Side-chain swaps in a nanobody modelled against EchA17

The starting design is a 117-residue nanobody (VHH) modelled against EchA17, a probable enoyl-CoA hydratase from Actinomycetes. All structures are computed, and each outcome reflects a model's assessment of the interface, not a measurement.

Target: MTNETSLAVLVENRGHVAVITINRPEARNAVNSAVADGLGIALEEADQNPEIRAIVLTGSGDRSFCAGADLKAIASGEGISPTDPAHQKWGFAGVVSHSISTPVIAAVNGTALGGGTEIVLASDLAIAAERATFGLPEVKRGLIAGAGGAFRIVDALPKKVGMEILLTGRAISATHAAELGLINRVVPDADVVDAAIELAEEIAANAPLAVQASKRLARGIFDGGVPSEDAQWAANTKEIISVFSSKDAQEGPRAFAEKRAPKWRAQ

Starting binder: QVQLVESGGGLVQSGDSLRLSCTASGRDVIIYRMGWYRQAPGKRRELVADISFGGNTNYADSVKGRFTISRDNTKDTVYLQMNSLKPEDTAVYYCNAKGALFLGAYWGKGTQVTVSS

Numbering is sequential along each chain, not by an antibody scheme. The binder's CDR3 and framework Y37 lie along target residues A75 to S81, with CDR3 also reaching Q88, K89 and I240. CDR1 and CDR2 cover a helical face bearing the target's T237, I240, I241, F244 and S245. The starting design is the first lead.

(1) With Y32->W + G54->D + A105->P + Y106->I, the binder is predicted to bind far more loosely. In the current lead, Y32 rests on target I240 and F244, G54 grazes S245, A105 meets E78, and Y106 hydrogen-bonds to Q88. Isoleucine cannot make that bond, but the candidate has no reliable placement, and no single swap can be blamed.

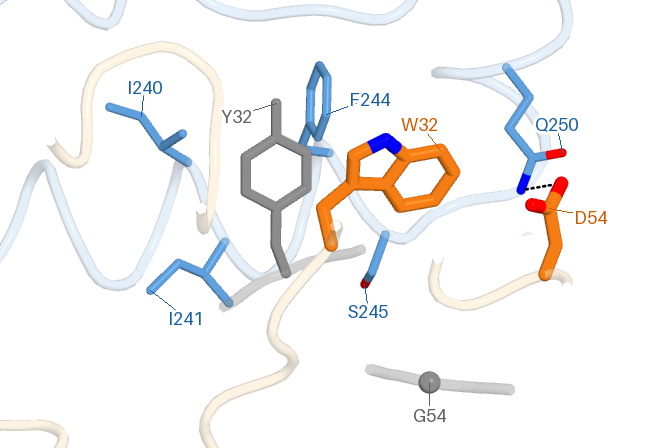
Y32->W and G54->D near target I240, F244 and S245, with old side chains gray, new ones orange and target residues blue. In every panel, a dashed line is a polar contact in that particular model; the discussion ignores those that don't recur across predictions.

(2) When F53->M enters CDR2, predicted affinity falls sharply. The lead's phenylalanine lies against target I241, whereas the methionine version cannot be docked with confidence. Both are hydrophobic, so the rigid, flat ring probably matters.

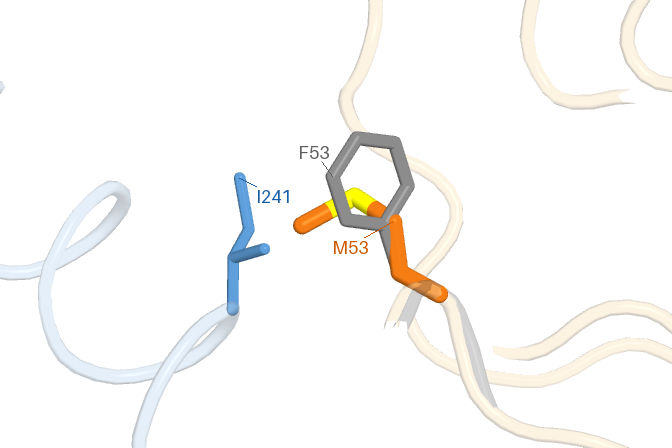
F53->M beside target I241, overlaid on the lead's pose.

(3) The N96->T candidate should bind much less tightly than the current lead. N96, at the base of CDR3, hydrogen-bonds to the backbone of target G77. The new complex is uncertain, but shorter, branched threonine plausibly cannot reach that partner.

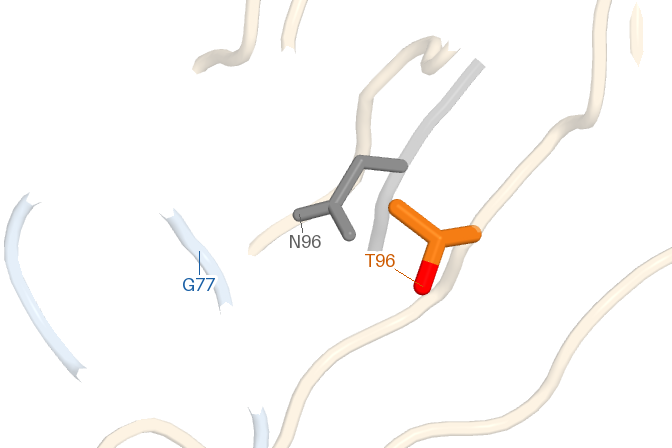
N96->T beside target G77.

(4) For T57->D + L103->D + G104->N + Y106->W, the prediction is a large regression, with no dependable binding mode. In the lead, T57 brushes target Q250, L103 nestles against I80 and I240, G104's backbone bonds to S81, and Y106 bonds to Q88. Placing a charge between the isoleucines is a likely cost, though it is not tested alone.

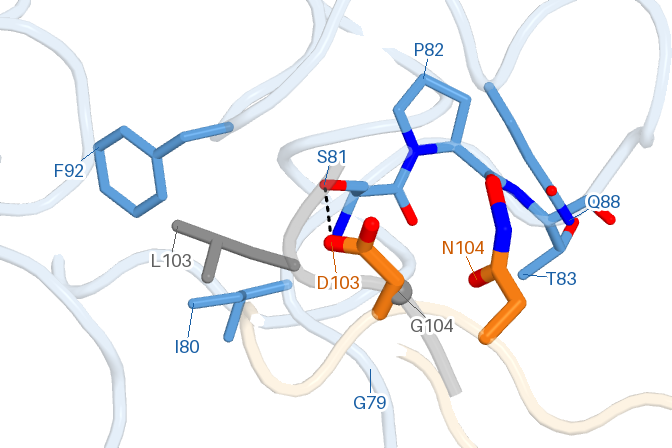
L103->D and G104->N near target I80, S81 and Q88.

(5) With Y32->S in CDR1, modelled binding is far looser and the orientation unresolved. Serine keeps a hydroxyl but lacks the ring that covers target I240 and F244, suggesting that this patch needs nonpolar bulk.

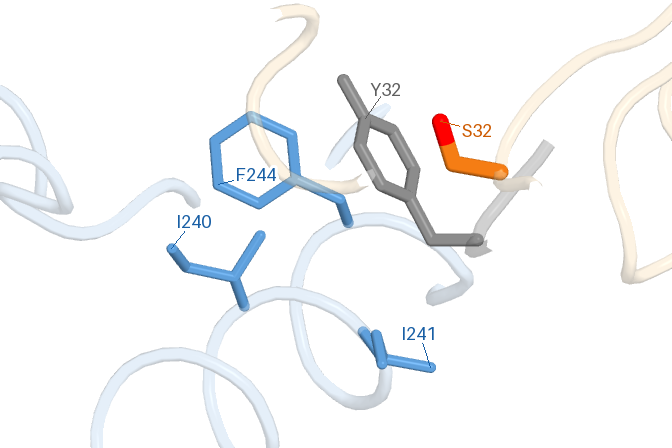
Y32->S near target I240, I241 and F244.

(6) When L101->R enters CDR3, predicted affinity rises, and this candidate becomes the current lead. Leucine and arginine alike only skim target T237, so direct contacts do not explain the gain. Binder K98 acquires a hydrogen bond to the backbone of target I74, which may reflect a small shift of CDR3.

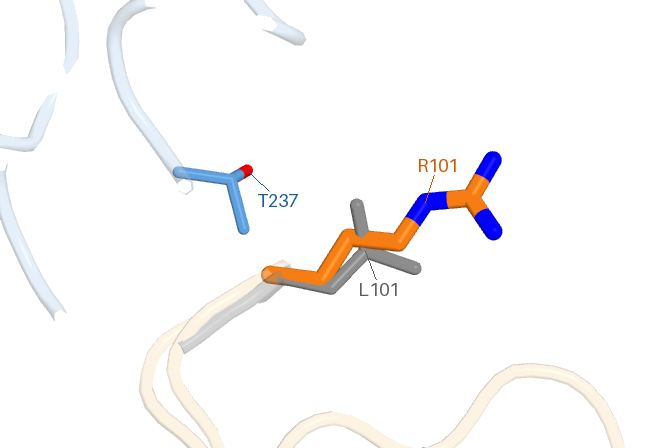
L101->R beside target T237.

(7) The G54->N + F102->Y candidate should bind more tightly, and both swaps are carried forward. Where glycine hardly reached target S245, N54 leans on it and hydrogen-bonds to the backbone of S242. Y102 retains phenylalanine's backbone bond to S81 and its contacts with Q88, K89 and G91. The new contacts belong to N54, but the swaps are not separated.

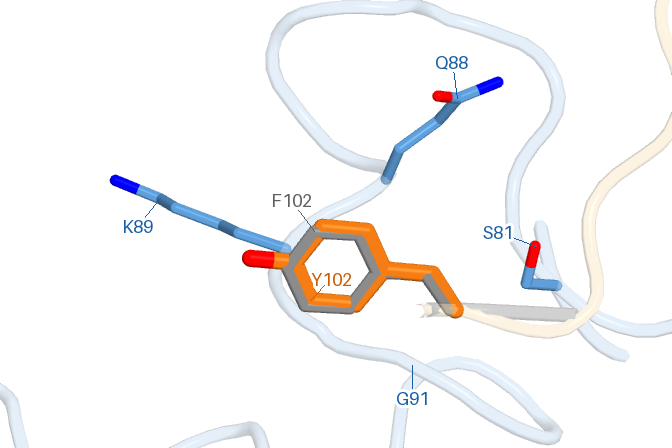
F102->Y among target S81, Q88, K89 and G91.

(8) For N54->Y + N56->V + T57->N + Y102->Q, the model gives a steep regression and no trustworthy complex. The swaps remove the amides at 54 and 56, which bond to the target backbone at S242 and S245, and the ring beside Q88 and K89. They also alter a marginal contact between T57 and target Q250. Several losses may add together.

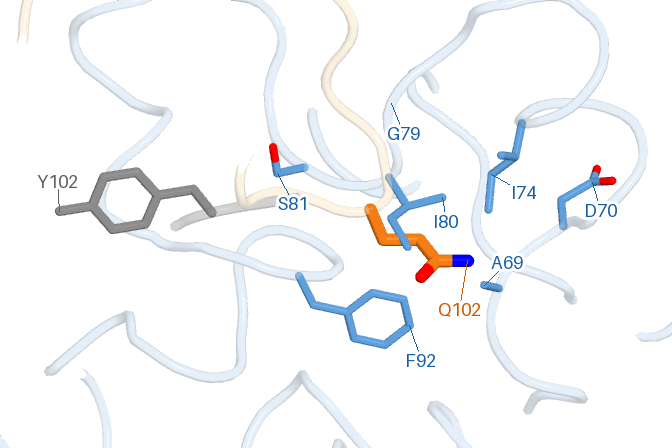
Y102->Q near target I80, S81 and F92, overlaid on the lead's pose.

(9) With S52->T + L103->F, the binder is expected to bind about as well as the current lead, which stays in place. T52 preserves serine's hydrogen bond to the target's S245 backbone. F103 keeps leucine's contacts with I80 and I240, reaches G146 and A147, and adds a backbone bond to S81. Binder Y32, however, loses its contact with I240 and a backbone bond to S245, perhaps cancelling the gains.

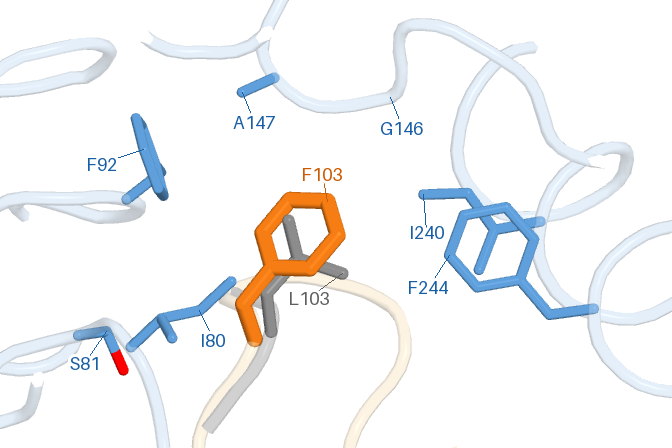
L103->F among target I80, G146, A147 and I240.

(10) When Y32->K + R33->A + S52->M + L103->I are introduced, computed affinity drops steeply, and the binder's position becomes unclear. Gone are the ring on target I240 and F244, the hydroxyl bonding to S245, and R33's light touch on F244 and Q250. Isoleucine also reshapes the side chain facing I80. Losing Y32 could suffice, judging from candidate 5.

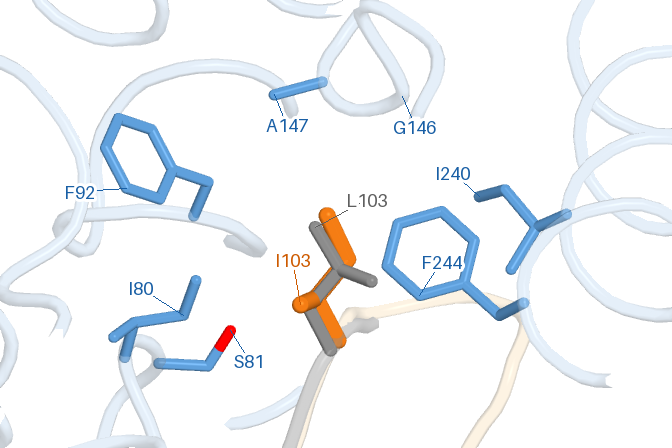
L103->I near target I80, I240 and F244.

(11) The I31->F + K98->R candidate should bind far less tightly. In the lead, I31 has no stable target contact, while K98 lies on G77 and bonds to the I74 backbone. Arginine keeps the charge, but its broader tip may fit poorly. Without a credible docked structure, an effect of F31 remains equally possible.

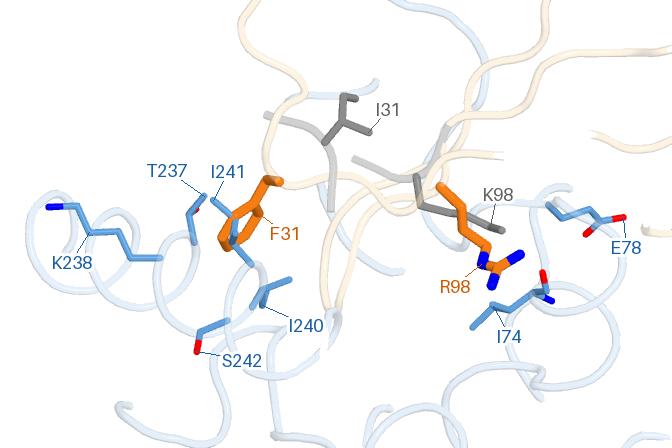
K98->R and I31->F near target I74, E78, T237 and I241, overlaid on the lead's pose.

(12) For F53->L + N58->Y + A100->Y + Y106->S, a large regression is predicted, with the placement again in doubt. The swaps remove the rings that meet target I241 and Q88, and add rings where A100 sits against I240 and N58 skirts Q250 and R254. Lost packing or crowding could each be responsible.

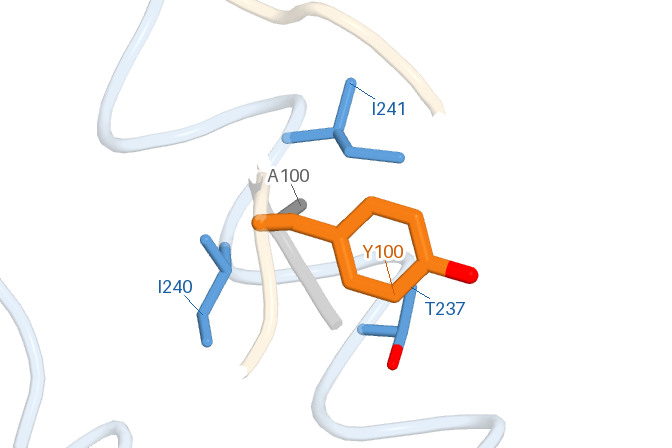
A100->Y near target T237, I240 and I241.

(13) With N58->S + Y102->M, predicted binding is looser, and the lead is unchanged. S58 gains a hydrogen bond to target Q250, which asparagine only approached. M102 still meets S81, Q88 and K89 but loses G91, and binder K98 loses its bond to I74. The new bond apparently does not offset these losses.

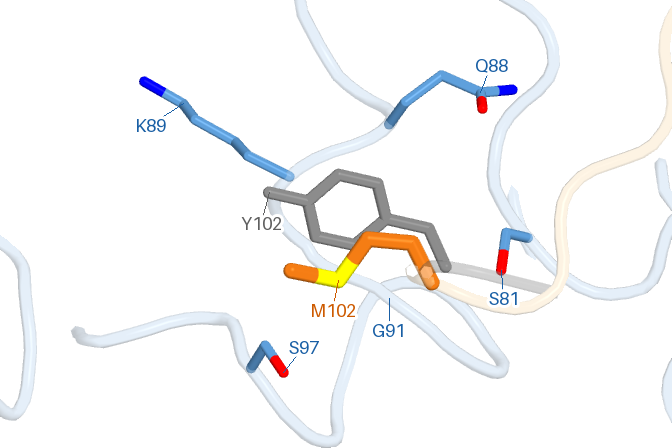
Y102->M among target S81, Q88, K89 and G91.

(14) When Y32->W + S52->K + T57->W + Y102->M are combined, modelled affinity falls a long way, and no convincing arrangement emerges. Larger side chains replace Y32 on target I240 and F244, S52 on S245, and T57 near Q250, while position 102 loses its ring beside G91. Crowding along the target helix is one possible cause.

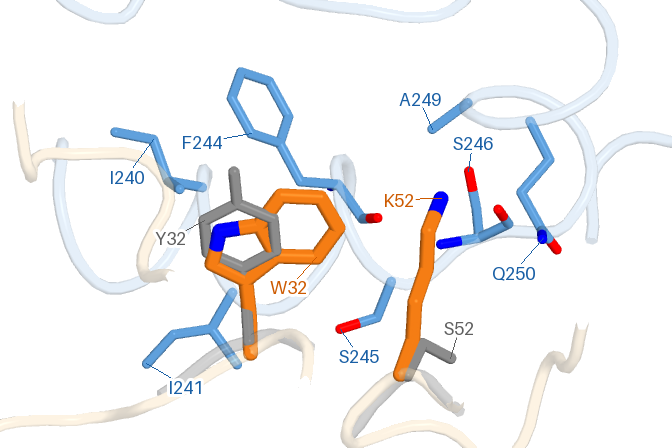
Y32->W and S52->K near target I240, F244 and S245, overlaid on the lead's pose.

(15) The I30->P + S52->T + L103->F + G104->A candidate should bind more tightly, and it takes over as the lead. P30 meets target T237 and I241 as isoleucine did, and T52 keeps the S245 bond. F103 extends leucine's contacts to G146, A147 and F244, while A104 retains the backbone bond to S81 and adds packing against Q88. Binder A100 gains contact with I241, and N96 loses its packing, though not its bond, with G77. Since T52 and F103 together made little difference in candidate 9, the gain probably requires P30, A104 or both, perhaps because they stiffen their loops.

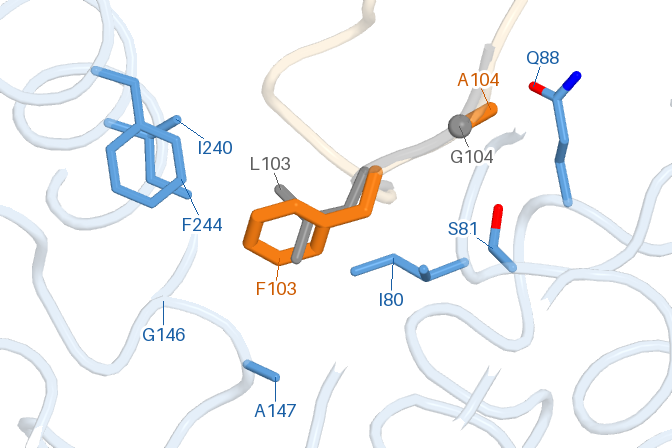
L103->F and G104->A among target I80, Q88, G146, I240 and F244.

Candidate 15 is the best design overall, with a confidently modelled interface and predicted binding far stronger than the start. It carries I30->P + S52->T + G54->N + L101->R + F102->Y + L103->F + G104->A.

Final binder: QVQLVESGGGLVQSGDSLRLSCTASGRDVPIYRMGWYRQAPGKRRELVADITFNGNTNYADSVKGRFTISRDNTKDTVYLQMNSLKPEDTAVYYCNAKGARYFAAYWGKGTQVTVSS

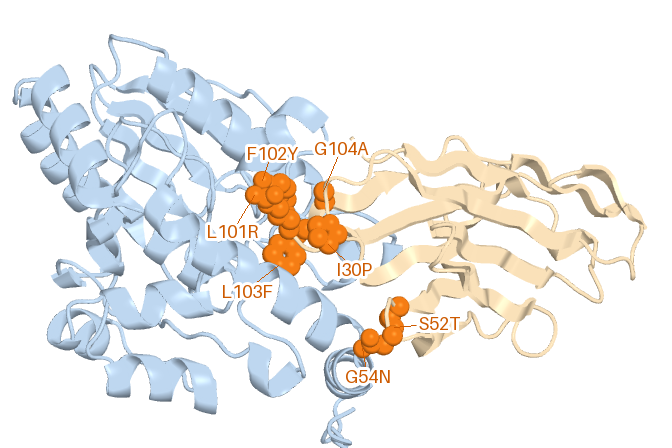
The final complex, with the target pale blue, the binder pale orange and side chains that differ from the start as orange spheres.

Against this target, the predictions favor aromatic rings at binder positions 32 and 53 to cover target I240, I241 and F244. They also favor a ring at 102 beside Q88, K89 and G91, and leucine or phenylalanine at 103 between I80 and I240. Polar anchoring goes largely to the target's backbone: binder Y37, N96 and K98 hold the stretch from I74 to G77, while N56 and serine or threonine at 52 hold S245. Binder Y106 bonds to target Q88. Arginine at 101 helps, for unclear reasons, and P30, N54 and A104 are supported in combination.

The clearest swaps to avoid are Y32->S, F53->M and N96->T, each strongly disfavored on its own. Charge at 103, bulk at 52 or 100, and replacement of Y106 also warrant caution, although each appears only alongside other swaps.